# A minibinder against cytochrome P450

The target is cytochrome P450 from Trifolium.

Target sequence: MKILSWNIRGLGGLEKRKAVSRLVGDKHPFILCLQETKMQVCDASLCSAIWGCSSYDFSYLSSVGASGGLLTIWDSSEVEVWASTSREHVLWCHGRFIKSGEHFYLANVYAPCDLCAK

Starting binder sequence: MSEEEFEILEDEDLSPEEVIEVMEERVEKILRNGPRQLVLLYVRDPDGDSWKPLYLLHKDDGVYEVDVDEFLR

Modelled complex:
């Protein structure tokens, strides 16, 4: 049961979407966490391009201007998500792994610079 | 090796909100000292009353992968 995480640094371009799609095809993750999408909206068209023809569902947190953005995509045949909620910089999923039945909480996190001492 | 330092939520039947509060405190602490991004996973112990944590800490640019089954064994 694989979880992948990648700070994509922008998901608006075709090159990055192809790279993610290739990664999904090679690794077959149950859950994919992307950070710094720089997308205000992630829709089914984007997620289908990344995940391919396998079943999926997703949740996202909008970027603020050109900063941040989170996207969590999961295999809906293997993972059941009951709730997804967001805080300022955290995207939560709460659910279970269907085959094993284990419940989980997952946080996809991208920290703003104001959390570092500059 | 210290990357596998798990902070198990023991001795508690935590509500969903309490789990999230603990996880956010741990996220904040980690982010102050290092990476700007991470994934934090808590999985319910099937025989217990605890949540086992797993961290994916981003040390540099790249793809990070974990097999959850290996960490739960």
């Amino acid at each position: 049961m694989k979880i992948l995480s990648w700070n994509i640094r922008g998901l608006g371009g075709l090159e990055k979407r192809k790279a993610v799609s290739r990664l999904v095809g090679d690794k077959h993750p149950f859950i994919l966490c992307l950070q710094e999408t720089k997308m205000q909206v992630c829709d089914a068209s984007l997620c289908s391009a990344i995940w391919g023809c396998s079943s999926y569902d997703f949740s996202y947190l909008s970027s603020v201007g050109a900063s941040g953005g989170l996207l969590t995509i999961w295999d809906s045949s293997e993972v059941e998500v009951w709730a997804s909620t967001s805080r300022e910089h955290v995207l939560w999923c709460h659910g279970r792994f269907i085959k094993s039945g284990e419940h989980f909480y997952l946080a996809n996190v991208y920290a703003p610079c104001d959390l570092c001492a500059k | 090796m210290s990357e596998e330092e798990f902070e198990i939520l023991e001795d508690e039947d935590l509500s969903p909100e309490e789990v999230i509060e603990v996880m956010e405190e741990r996220v904040e602490k980690i982010l102050r000292n290092g990476p700007r991004q991470l994934v934090l996973l808590y999985v319910r112990d099937p025989d217990g009353d605890s949540w086992k944590p797993l961290y994916l800490l981003h040390k540099d640019d790249g793809v990070y992968e974990v097999d959850v089954d290996e960490f739960l064994r």

Every structure and binding effect described here is predicted by computation, and none is measured in a laboratory.

## The binder's strands and helices

What happens with L41→W in the binder's strand 1 and D69→F in its helix 3? The mutant ranks lower than the starting design, which remains the baseline. Tryptophan keeps leucine's contacts with target F104 and L106 and adds I3, I31 and F97, but some binder contacts elsewhere disappear. F69 loses aspartate's hydrogen bond to the backbone of target M1. The bulky indole may shift the fit, though either substitution could be responsible.

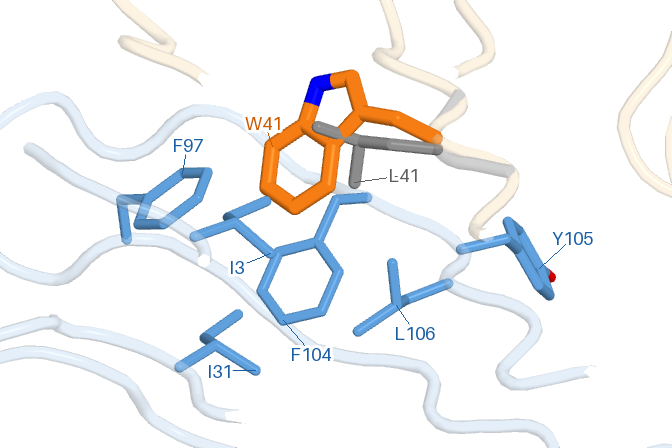
L41→W beside target I3, I31, F97, F104 and L106, with the old side chain gray, the new one orange and target residues blue. These views use one predicted model apiece and draw its polar contacts as dashes; a bond that most other predictions lack is treated as absent in the text.

How does the binder fare with E65→Q in strand 3 and V68→G in helix 3? Predicted affinity is lower. Neutral glutamine gives up glutamate's salt bridges with target K2 and K27. Glycine keeps the backbone hydrogen bond to target M1 but has no side chain to rest against M1 and I3. Both losses plausibly matter.

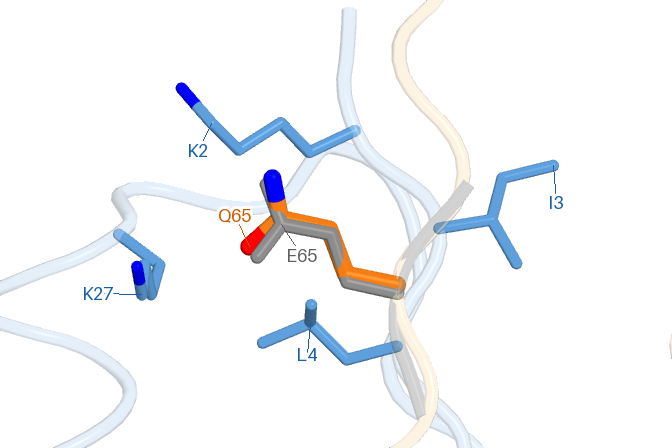
E65→Q with target K2, L4 and K27.

What about V27→I in helix 2, V63→P in a loop and V68→L in helix 3? This mutant ranks higher and becomes the baseline. V27 touches only target V109, whereas isoleucine also reaches V90 and W92. Leucine adds target F97 to M1 and I3, and proline keeps valine's contacts with target W6 and L23. Slightly larger aliphatic side chains probably cover these hydrophobic patches better, but no substitution can be credited alone.

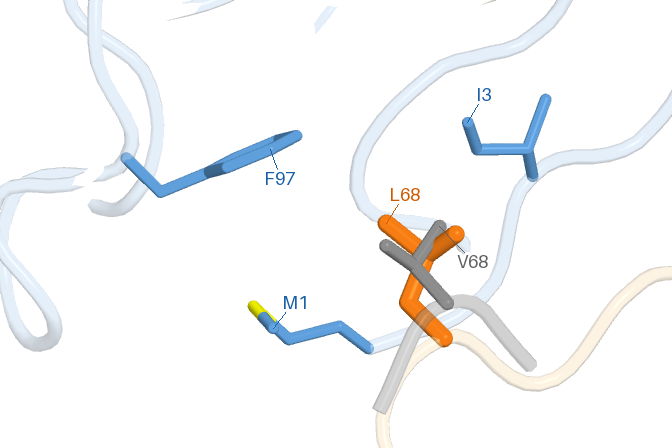
V68→L with target M1, I3 and F97.

Where do I27→R in helix 2 and D69→N in helix 3 leave the design? It ranks worse than the new baseline. Arginine still lies against target V90 and V109 but loses W92, and asparagine loses the hydrogen bond to target M1. Placing a charge on a hydrophobic patch is a likely cost.

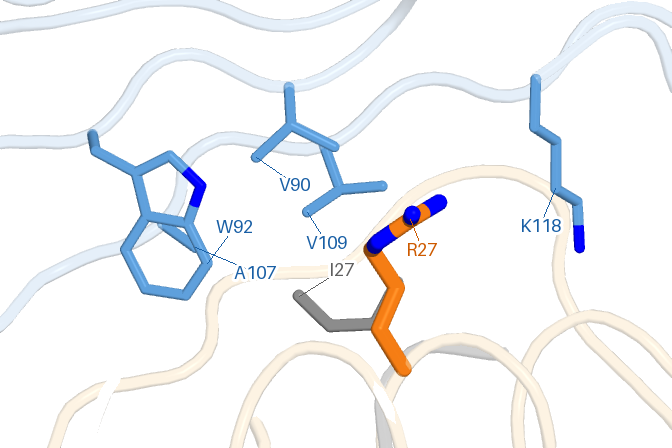
I27→R with target V90, W92 and V109.

What follows from L40→P and V43→M in strand 1, together with D69→Y? Predicted affinity is lower. Proline adds packing against target A107 and V109, methionine reaches target F97 as well as E102, and tyrosine trades the hydrogen bond to target M1 for packing. A backbone bond to target A107 survives, but proline has no amide hydrogen and may distort the strand pairing.

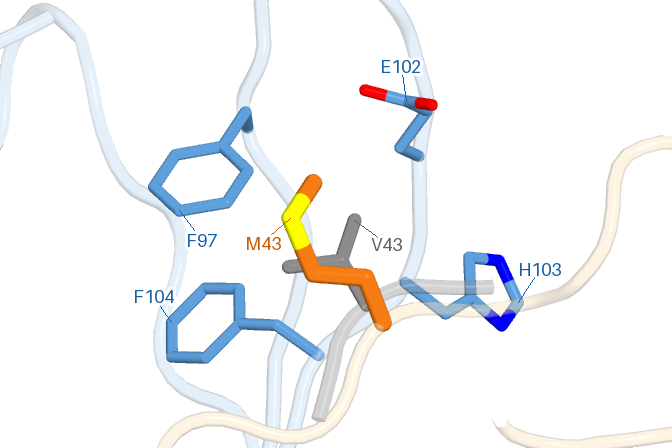
V43→M with target F97 and E102.

## The binder's loops and strand 1

Does anything shift with P63→Y, in the loop before strand 3, and D69→E? The ranking is about the same, so the baseline stays. Tyrosine keeps target W6 and L23 and adds K27, while binder D61 loses its backbone bond and packing with target N7. E69 touches target M1 without the hydrogen bond. These changes may cancel, or each may matter little.

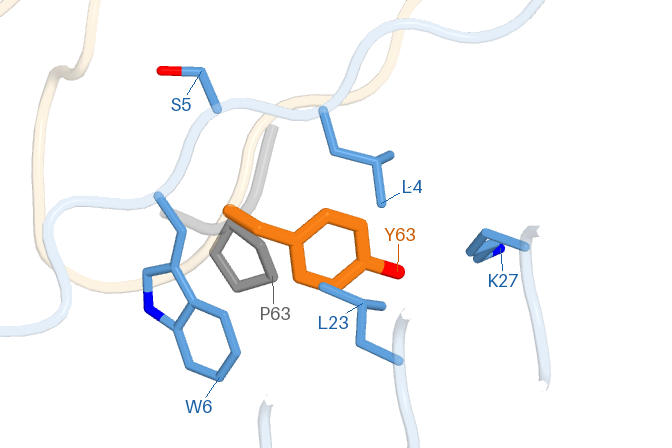
P63→Y with target W6, L23 and K27.

How about L38→M in strand 1 with G62→F in that same loop? The pair ranks lower. Methionine preserves leucine's backbone bond and packing with target V109. Glycine only grazes target W6, and phenylalanine does little more with S5 and W6. Binder D61 lets go of target N7, but the previous mutant tolerates that, so the contacts offer no clear explanation.

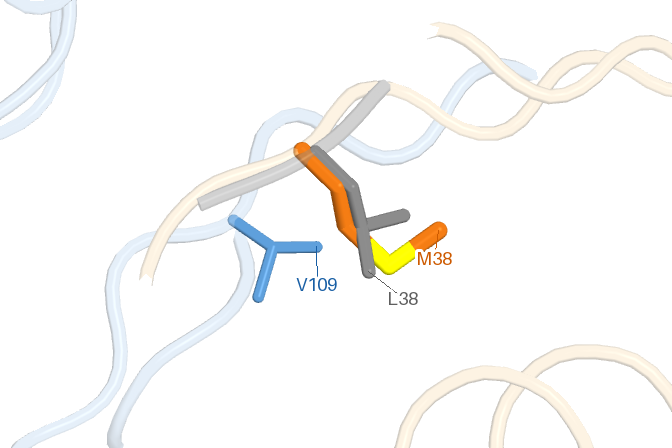
L38→M with target V109.

What do I20→L in helix 2 and D61→A in the loop do? Predicted affinity is essentially unchanged, and neither is carried forward. Leucine covers target W92 and Y105 as isoleucine does. Alanine keeps the backbone bond to target N7 but loses the salt bridge to R9, while binder R44 gains a hydrogen bond to target H103. The salt bridge seems dispensable in this combination.

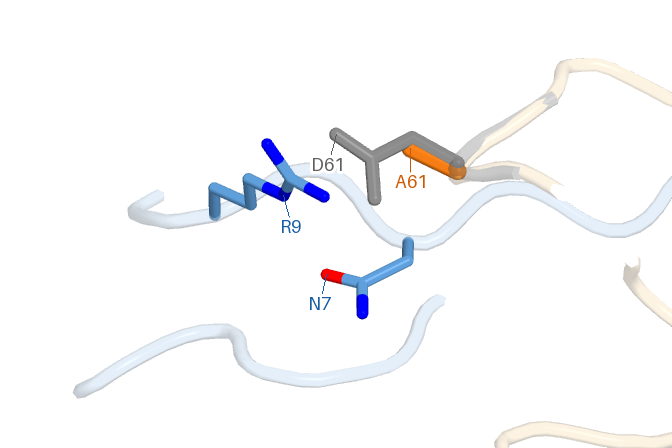
D61→A with target N7 and R9.

And if strand 1 takes both L38→F and V43→A? The mutant ranks better, and both substitutions enter the baseline. Phenylalanine has the same backbone bond and packing with target V109 as leucine. Alanine gives up valine's contact with target E102 and only brushes H103 and F104. The contacts do not account for the improvement.

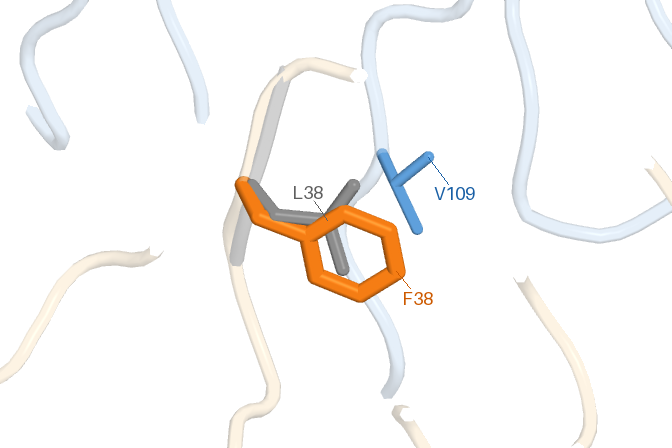
L38→F with target V109.

What comes of R36→Y in the loop before strand 1, F38→R within that strand and L56→F in strand 2? Together they rank worse. Y36 loses arginine's hydrogen bonds to the target backbone at A111 and P112, and its packing against C113 and C116. R38 loses the backbone bond and packing with target V109, and F56 loses leucine's contact with target S5. This end of strand 1 appears to peel away.

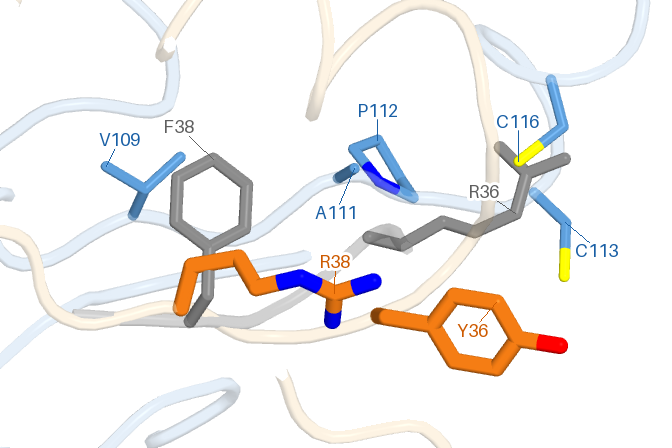
F38→R and R36→Y with target V109, A111, P112, C113 and C116.

How does L40→F in strand 1 fare alongside V66→T and D67→P in strand 3? The mutant ranks about level with the baseline, which stands. Positions 40 and 66 keep their backbone bonds to target A107 and I3 respectively, and position 67 still hardly meets target M1. These positions may be tolerant because their side chains do little at the interface.

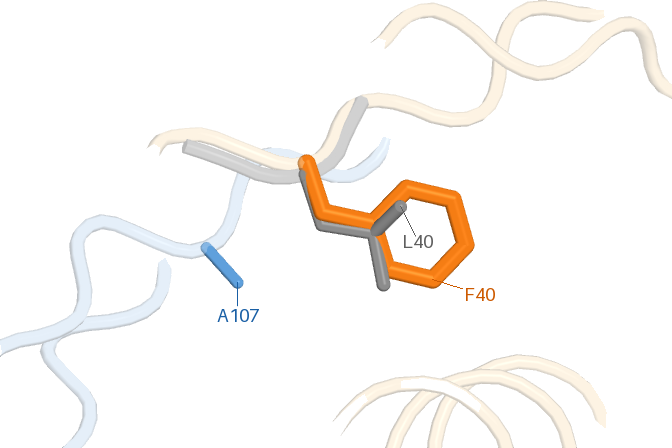
L40→F with target A107.

What if F38→Y and L40→A in strand 1 accompany D61→A? Predicted affinity is lower. Y38 loses the backbone bond and packing with target V109, and A40 loses the backbone bond to target A107. A61 again drops the salt bridge to target R9. Since that loss is tolerated alongside I20→L, disrupted strand pairing is the likelier cause.

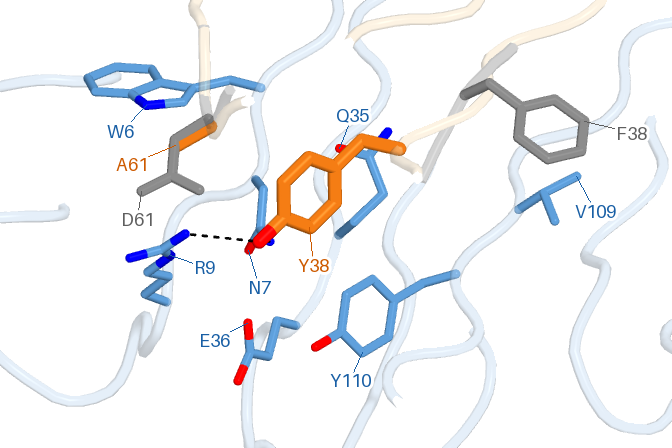
F38→Y and D61→A with target N7, R9, Q35 and V109.

## Helix 2 and the surface around target N7

What is the effect of P16→A and M23→E, both in the binder's helix 2? This mutant ranks far lower. Alanine sits more snugly against target Y105 than proline does. Methionine, however, spans target W92 and Y105, and glutamate retains only W92, while neighboring binder E24 stops packing there. Burying a carboxylate against this aromatic surface is the most plausible penalty, although it is not tested alone.

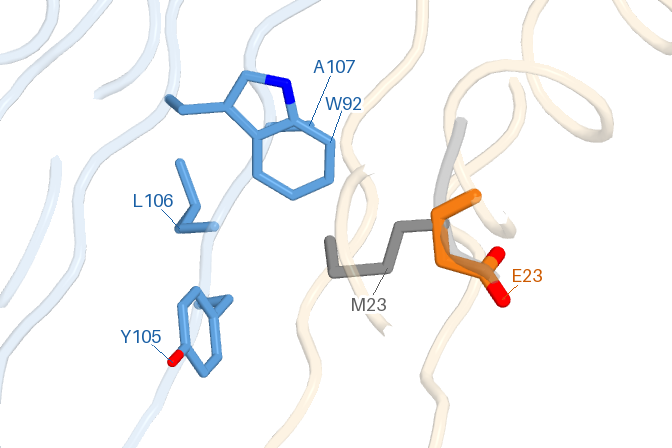
M23→E with target W92 and Y105.

Where does a mutant with L40→V in strand 1 and D61→S in the loop land? It ranks worse. The backbone bonds to target A107 and N7 persist, and serine loses the salt bridge to target R9. Alanine can lose that bridge without an overall penalty, so these contacts leave the result unexplained.

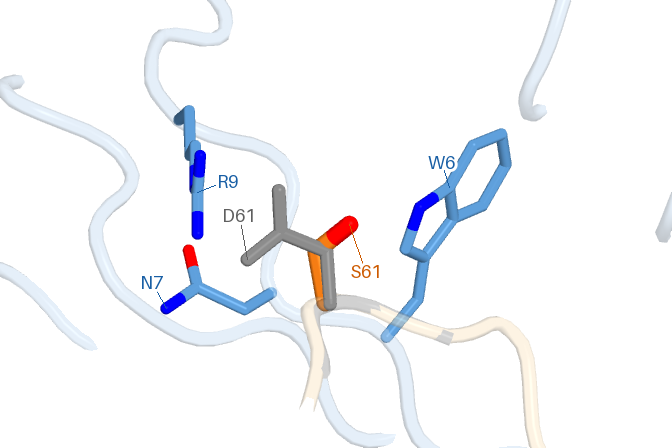
D61→S with target W6, N7 and R9.

What happens with I20→V in helix 2 and Q37→A in strand 1? Predicted affinity is higher, making this the baseline. Both smaller residues keep their partners: target W92 and Y105 for valine, N7 and Q35 for alanine. Binder R36 gains packing with target A111 and binder P46 with target G101, although binder D45 nears the like charge of target E102. Less bulk may let the binder settle closer.

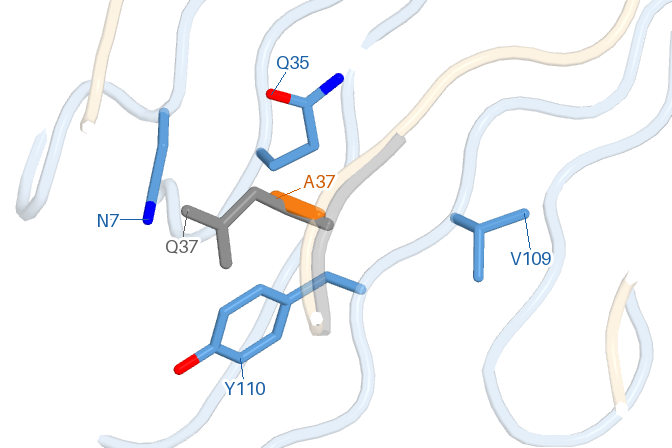
Q37→A with target N7 and Q35.

How do E3→P in helix 1 and G62→V in the loop before strand 3 compare with that baseline? They rank lower. Position 3 has no lasting target contact either way, and valine, like glycine, only skims the target. Nearby, binder H58 loses its hydrogen bond and packing with target S5, and binder D61 its backbone bond to target N7. Both mutants replacing G62 rank lower, suggesting that the loop benefits from glycine's flexibility, though each carries another substitution.

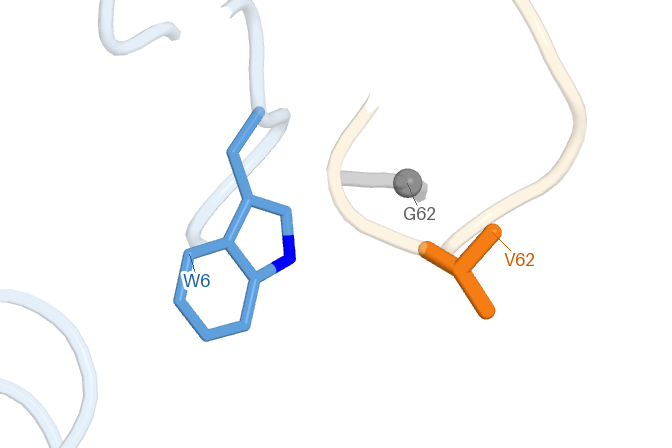
G62→V with target W6.

## The whole interface

The best design carries I20→V, V27→I, Q37→A, L38→F, V43→A, V63→P and V68→L. It ranks far higher than the start, and its interface is predicted with confidence.

Final binder sequence: MSEEEFEILEDEDLSPEEVVEVMEERIEKILRNGPRAFVLLYARDPDGDSWKPLYLLHKDDGPYEVDLDEFLR

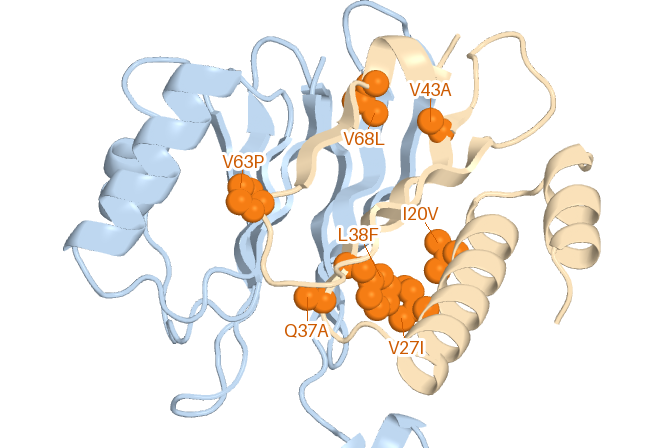
The final complex, with the target pale blue, the binder pale orange and side chains that differ from the start as orange spheres.

So what does this target want from a binder? The predictions favor backbone pairing along two edges: binder 36, 38, 40, 42 and 44 with target A111 to H103, and binder 61, 64, 66 and 68 with target N7 to M1. On strand 1, the best design has phenylalanine at 38, leucine at 40 and 41, and alanine at 37 and 43.

They also favor hydrophobic side chains over target V90, W92, Y105 and V109, supplied by binder V20, M23 and I27, and leucine at 68 against target M1, I3 and F97. Binder E65, facing target K2 and K27, looks worth keeping, as does binder G62.

The predictions count against charge at binder 23 or 27, arginine or tyrosine at 38, proline or smaller aliphatic residues at 40, and tryptophan at 41. Every mutant combines substitutions, so each of these preferences remains an inference.